Nanobody mutants against a BON domain-containing protein

An arginine stands on a strand of the target, a charged landmark in a site otherwise rich in leucines and bordered by a helix. The target is a BON domain-containing protein from the Terrabacteria group, possibly one domain of it, and the binder is a nanobody. All structures and effects here come from computation, and none from experiment.

Target: MTDRPRASALPQAGGGPATYEIRIAAHLDDHWSATLCDLTLSRLPDGTTRLMGPVVDQAQLHSVLARIRDLGVPLLVLRRLE

Starting nanobody: QVQLVESGGGLVQPGGSLRLSCAASGFTVSDYNMAWFRQAPGKEREGVSWLLSIADFTTYVDSVKDRFTISRHNANNTVYLQMNMLKPEDTAIYYCAAATEDITLDAPEEYDYWGQGTQVTVSS

Here is the predicted structure of the unmutated complex.
Amino acid sequence: MTDRPRASALPQAGGGPATYEIRIAAHLDDHWSATLCDLTLSRLPDGTTRLMGPVVDQAQLHSVLARIRDLGVPLLVLRRLE
Amino acid sequence: QVQLVESGGGLVQPGGSLRLSCAASGFTVSDYNMAWFRQAPGKEREGVSWLLSIADFTTYVDSVKDRFTISRHNANNTVYLQMNMLKPEDTAIYYCAAATEDITLDAPEEYDYWGQGTQVTVSS
Repeated sequence: MTDRPRASALPQAGGGPATYEIRIAAHLDDHWSATLCDLTLSRLPDGTTRLMGPVVDQAQLHSVLARIRDLGVPLLVLRRLE
Repeated sequence: QVQLVESGGGLVQPGGSLRLSCAASGFTVSDYNMAWFRQAPGKEREGVSWLLSIADFTTYVDSVKDRFTISRHNANNTVYLQMNMLKPEDTAIYYCAAATEDITLDAPEEYDYWGQGTQVTVSS
């Protein structure tokens, strides 16, 4: 029987910036990149949008999620990268 | 020891409402990404609604948007799914799931803990 090691805790805001991947279930026009902080916007062929880039703290992440909530589009992926 | 126990399923007429409960033990629901999945006969298990630990962010699949509401009650360590305006296509076994990490939301293999499920049947 092989189990993956369990993660110990939810991601925490660190002393330095972290790169996040966020994907949502809609295409966004390019003007949204200026309103979604410094995230790079990629429109994917399946009709989704990937936002990727540095997020300096939890407050910035909460702000991005609040903007997504206000758009009313489903969130598909939220992942912290290196 | 982690356990998730769903309740509140049943038989309801189209247009009716049900509230599902997912009582958790062995962990605090506010620290985890919580989700409801469902599986209809002959179909794959699919995500329905999510309540993320960060920002208490909620999201839904389009087919249930504005009809279903996920919520959390920290005092009793329970997550709820309020289902309104039910349709025959909502008929399924509904599962509560929890994940400890950032995830692809509609990917069942990324969830660490699952309940046994509760049946919801919407008669035509």

Numbering is sequential along each chain, without an antibody scheme. At the start, the nanobody's CDR2 lies against the target helix, while CDR3 runs along the strand carrying that arginine, Arg79. Mutations are always in the nanobody, and each mutant is made from the running best.

S53H/F57L changes CDR2, where Ser53 has no steady contact and Phe57 rests on target Leu65, Ile68, Arg69 and Leu75. Under this pair, predicted affinity drops sharply. No reliable pose emerges. Leucine may underfill the ring's place, or histidine may crowd the loop.

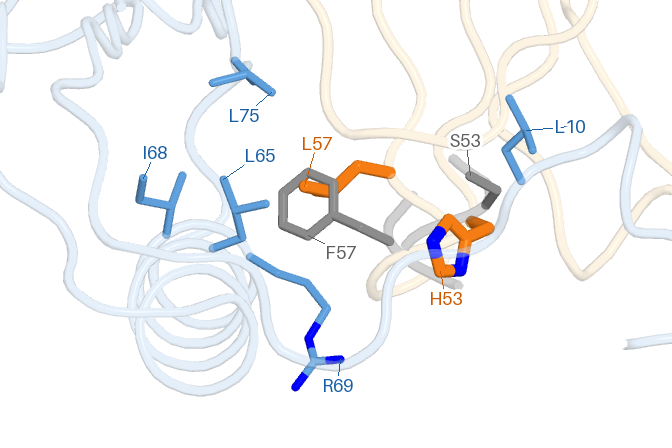
S53H/F57L near target Leu65, Ile68, Arg69 and Leu75, with old side chains gray, new ones orange and target residues blue. Dashes in these pictures mark polar contacts in a single prediction; the discussion ignores those that don't recur across predictions.

I103L alters a CDR3 residue whose backbone hydrogen-bonds to that of target Leu78. The predicted verdict is stabilizing for binding, and the mutant becomes the running best. Leu103 keeps the same bond and adds nothing, so the contacts do not explain the gain.

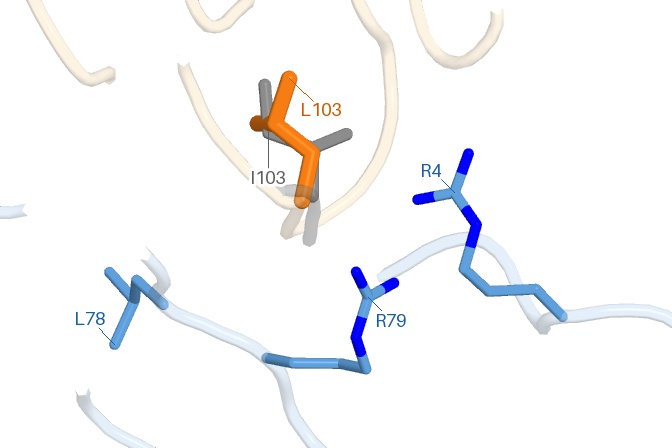
I103L beside target Arg4, Leu78 and Arg79.

In I54S/D102M, Ile54 starts against target Leu61, His62 and Leu65, while Asp102 touches target Leu78 and Arg79 and hydrogen-bonds to the Arg80 backbone. The modelled interaction suffers badly. The complex has no dependable pose. Serine offers little to a greasy helix face and methionine cannot replace the hydrogen bond, so either could be responsible.

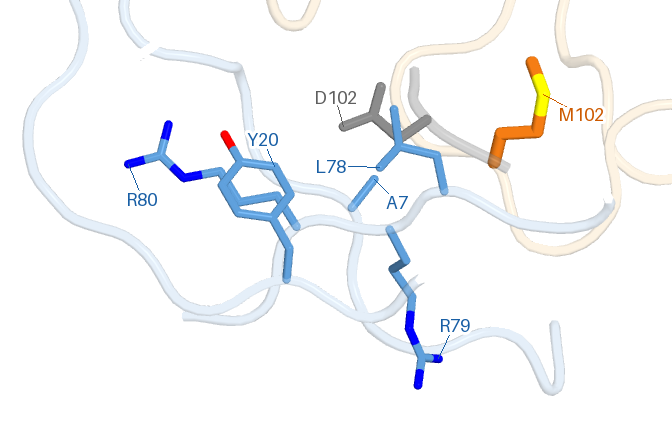
D102M near target Leu78, Arg79 and Arg80.

E110G replaces the CDR3 glutamate that forms a salt bridge with target Arg79. This mutant is predicted to perform worse than the running best. Gly110 makes no lasting contact. The lost charge pairing is the likely cost, though glycine may also loosen the loop.

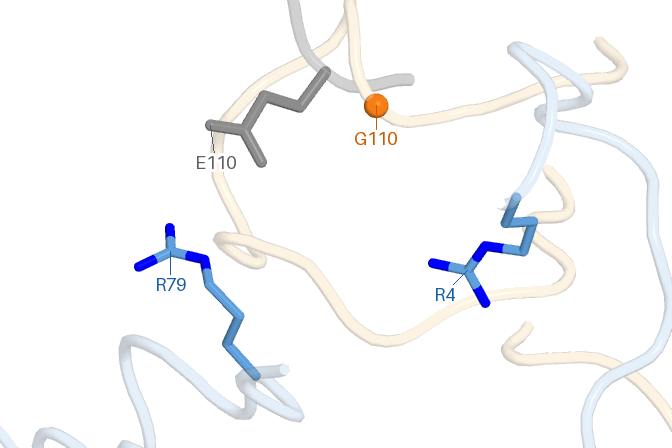
E110G with target Arg4 and Arg79.

L105K changes a CDR3 leucine that lies on target Leu75, Leu76 and Val77 and pairs backbones with Leu76. Under L105K, computed affinity falls steeply. The nanobody cannot be placed with confidence, probably because a charged side chain is costly to bury on this hydrophobic stretch.

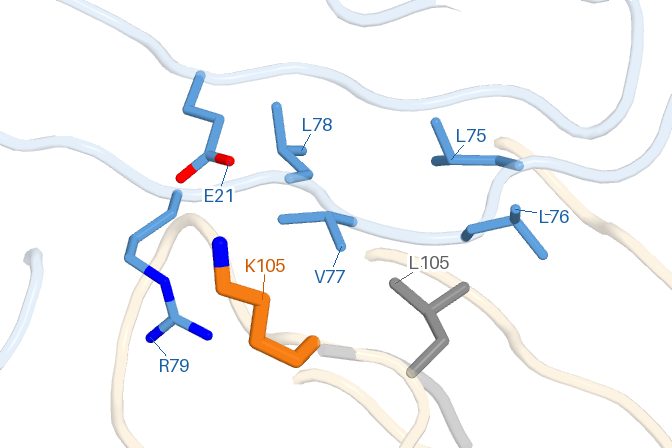
L105K laid onto the earlier design's pose, near target Leu75, Leu76 and Val77.

E101D/D102Q involves Glu101, which touches target Arg6, and Asp102, with its hold on target Leu78, Arg79 and the Arg80 backbone. The change is predicted to be about neutral for binding and is not kept. Asp101 has no steady partner and Gln102 touches only Leu78. The lost contacts, including the hydrogen bond, therefore seem dispensable or offset by something else.

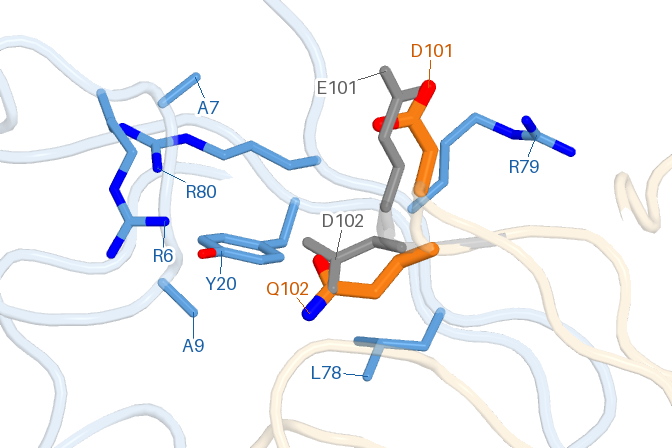
E101D/D102Q near target Arg6, Leu78, Arg79 and Arg80.

F57I/L105T alters both loops: Phe57 sits between the target helix and Leu75, and Leu105 covers target Leu75 through Val77. The predicted interaction suffers heavily. No convincing pose is found. Both replacements are smaller and branch close to the backbone, so both may leave hydrophobic surface uncovered.

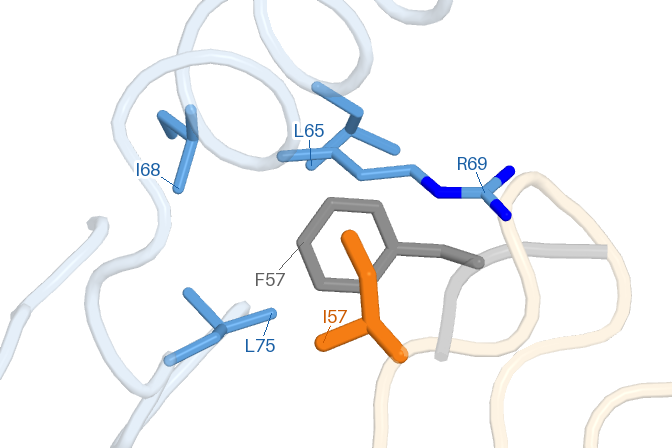
F57I among target Leu65, Ile68, Arg69 and Leu75.

L103Y/T104S changes the middle of CDR3, where Leu103 pairs backbones with target Leu78, and Thr104 touches target Val77 and hydrogen-bonds to Arg79. In the model, this mutant performs far worse than the running best. Its placement is uncertain. Tyrosine may be too bulky for the strand pairing, while serine lacks the methyl group that could pack on Val77.

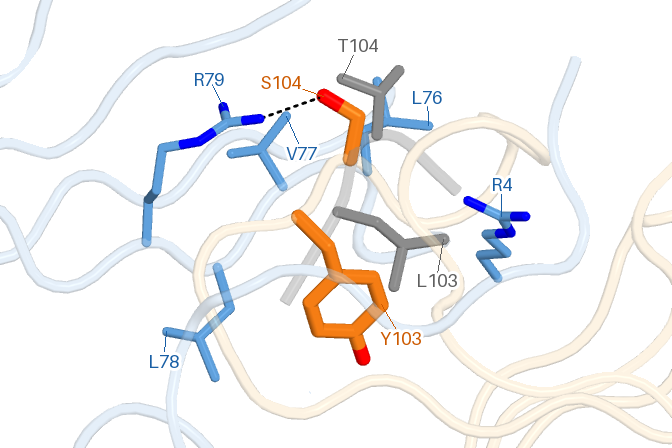
L103Y/T104S along target Val77, Leu78 and Arg79.

I54M acts alone on the isoleucine facing target Leu61, His62 and Leu65. With this mutation, predicted affinity goes down. Met54 keeps those neighbors and also reaches target Gln58 and Leu78. Touching more is evidently not enough, and the compact, rigid isoleucine may simply fit better.

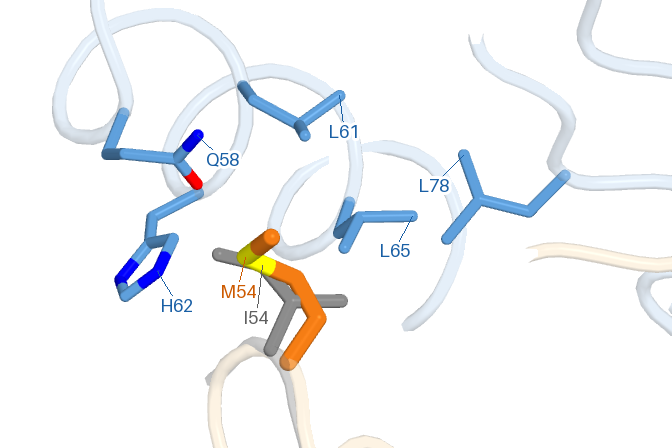
I54M among target Gln58, Leu61, His62, Leu65 and Leu78.

F57K/T59S replaces Phe57, on its patch around target Leu65 and Arg69, and Thr59, which rests on target Leu75 and hydrogen-bonds to its backbone. The computed verdict is strongly destabilizing for binding. The pose is unresolved. Lysine would bring positive charge among the leucines and close to Arg69, a plausible cause, though the trimmed threonine may contribute.

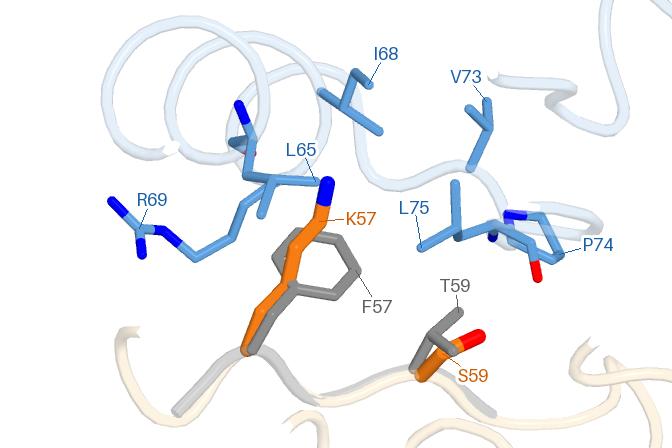
F57K/T59S laid onto the earlier design's pose, near target Leu65, Arg69 and Leu75.

In A55M/L105M, Ala55 initially touches only target His62, and Leu105 lies on target Leu75 through Val77. The modelled interaction benefits, making this the running best. Met55 extends across His62, Leu65 and Ala66. Met105 gives up Val77 but keeps Leu75, Leu76 and the backbone bond. Wider coverage of the helix could explain the gain, but neither mutation is tested alone.

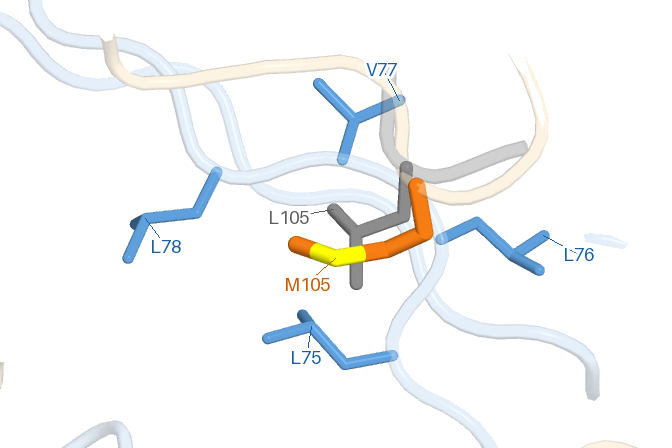
L105M against target Leu75, Leu76 and Val77.

L52W changes a CDR2 leucine that only grazes target Leu75 and Leu78. The mutant is expected to perform far worse than the running best. No trustworthy pose remains. The light contact apparently does not mean there is room for tryptophan, which may push the strand away or distort the nanobody.

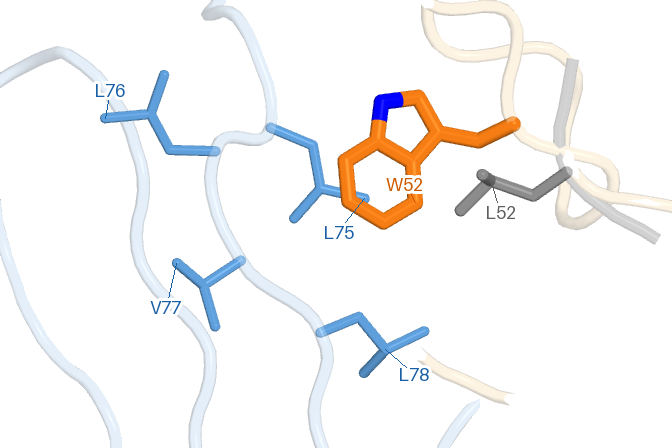
L52W facing target Leu75 through Leu78.

M55V/D102Y replaces Met55, spread over target His62, Leu65 and Ala66, and Asp102, which touches target Arg79 and bonds to the Arg80 backbone. Predicted affinity plunges under this pair. The model settles on no clear arrangement. Valine may sit poorly against the helix, or tyrosine may crowd the end of the strand.

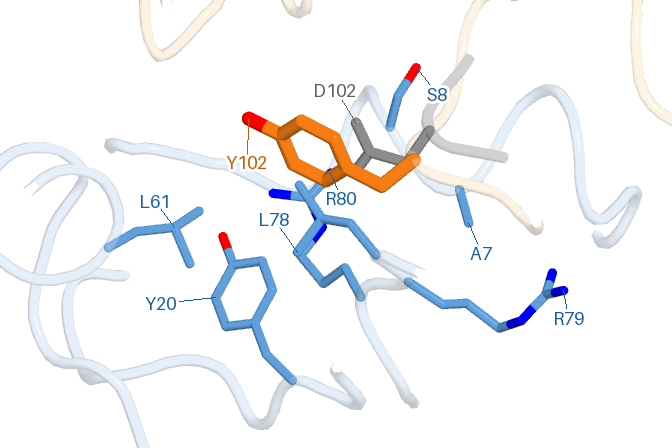
D102Y near target Tyr20, Leu78, Arg79 and Arg80.

D102N/D112L changes the same Asp102, beside target Arg79 and Arg80, along with Asp112, a CDR3 residue without a steady partner. The prediction is stabilizing for binding, and both mutations join the running best. Asn102 keeps the hydrogen bond and now also packs against Arg80, while Leu112 brushes target Arg4 and Pro5. Unlike a charged aspartate, an amide can donate a bond to a backbone carbonyl, which may help, but the credit cannot be divided.

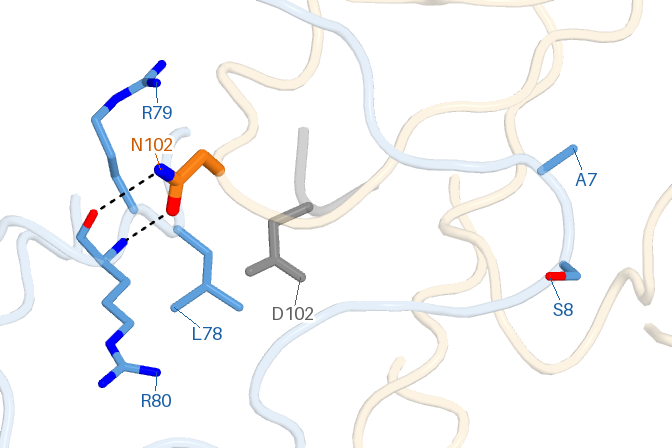
D102N beside target Arg79 and Arg80.

T100S/N102H alters Thr100, which rests on target Pro5, and Asn102, which holds target Arg79 and Arg80. The computed interaction suffers. Ser100 loses the proline, and His102 touches Leu78 and Arg79 without the bond to Arg80. Either loss could matter, although the earlier mutant with Gln102 did without that bond at no net cost.

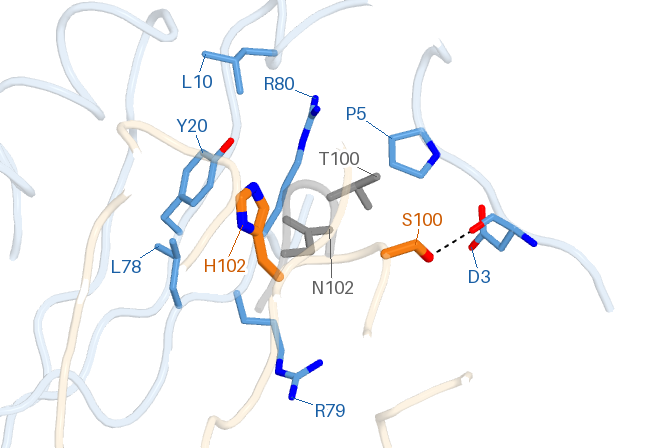
T100S/N102H near target Pro5, Leu78, Arg79 and Arg80.

F27M/E110T pairs a change at Phe27, a CDR1 residue with no steady target contact, with one at Glu110, the salt-bridge partner of target Arg79. The mutant is predicted to fall short of the running best. Neither new residue engages the target, and the nanobody's Asn102 stops packing on Arg80. As with E110G, the missing salt bridge is the likeliest reason.

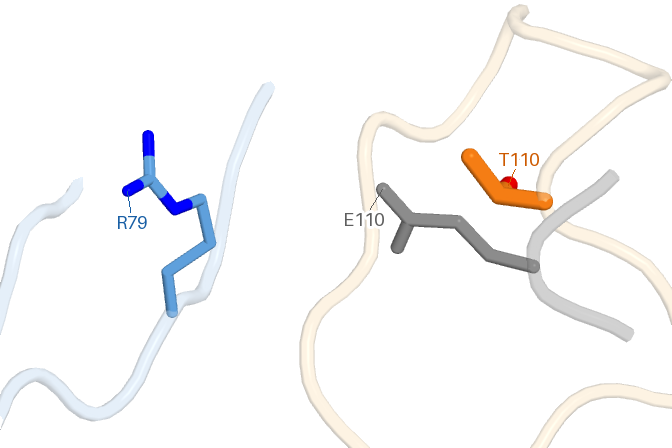
E110T opposite target Arg79.

I54L/F57Y changes Ile54, on target Leu61, His62 and Leu65, and Phe57, now on target Leu65, Arg69 and Leu75. Under these mutations, modelled affinity goes far down. No credible pose is obtained. Both swaps are chemically mild, which suggests that at least one site is sensitive to shifted branching or an added hydroxyl.

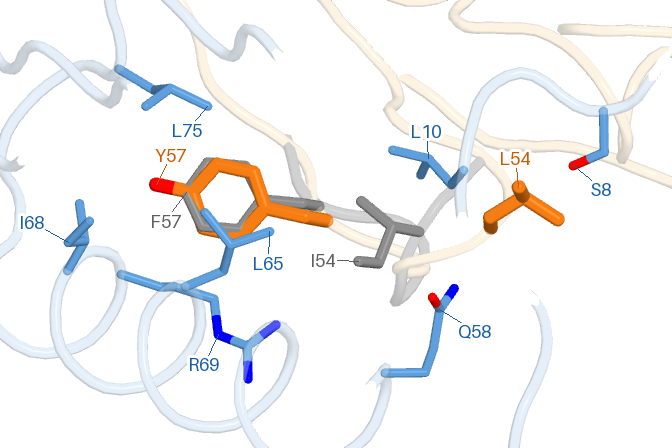
I54L/F57Y near target Gln58, Leu65, Arg69 and Leu75.

Y32V/M55W replaces Tyr32 in CDR1, which has no lasting contact, and Met55, which covers target His62, Leu65 and Ala66. The predicted effect is severely destabilizing for binding. Val32 makes no steady contact either, and Trp55 keeps His62 and Ala66 but loses Leu65. The rigid ring may follow the helix less well than methionine, or removing Tyr32 may unsettle the loops.

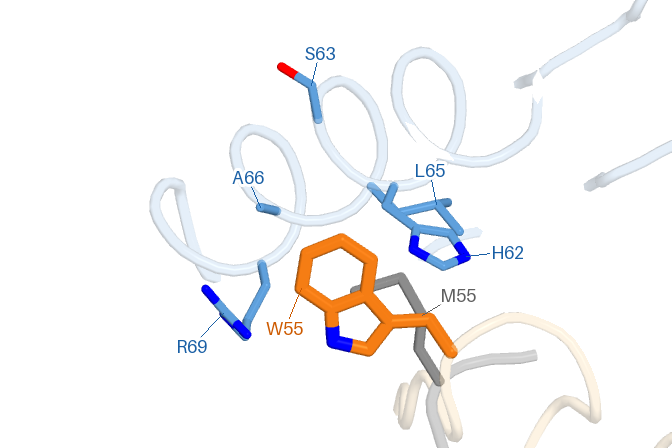
M55W against target His62, Leu65 and Ala66.

The best design overall carries A55M/D102N/I103L/L105M/D112L. It has a confidently modelled interface and is predicted to bind far better than the starting nanobody.

Final nanobody: QVQLVESGGGLVQPGGSLRLSCAASGFTVSDYNMAWFRQAPGKEREGVSWLLSIMDFTTYVDSVKDRFTISRHNANNTVYLQMNMLKPEDTAIYYCAAATENLTMDAPEEYLYWGQGTQVTVSS

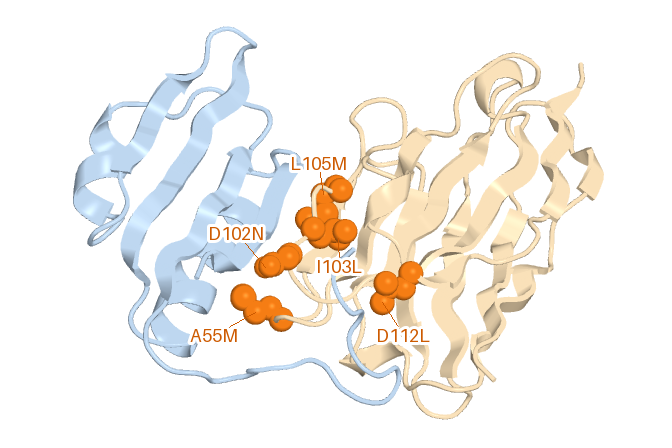
The final complex, with the target pale blue, the nanobody pale orange and side chains that differ from the start as orange spheres.

On the target's helix side, the predictions favor closely fitted hydrophobic side chains: nanobody Ile54 on Leu61, His62 and Leu65, a flexible Met55 reaching Ala66, and Phe57 spanning Leu65, Arg69 and Leu75. Every mutant that replaces Ile54 or Phe57 fares worse, although only I54M isolates the effect. Nearby, nanobody Thr59 and framework Lys65 hydrogen-bond to the backbones of target Leu75 and Gly72.

Along the strand, the predictions favor backbone pairing with target Leu78 and Leu76, through leucine at nanobody position 103 and a sizable hydrophobic residue such as methionine at 105. Target Arg79 is best met by an acidic Glu110, with Thr104 supplying a hydrogen bond, and a small polar residue such as Asn102 suits Arg80. The clearest things to avoid are positive charge at 105, a bulky ring at 52, methionine at 54 and loss of the acid at 110. Paired mutations also argue, less firmly, against aromatic rings at 55, 102 and 103.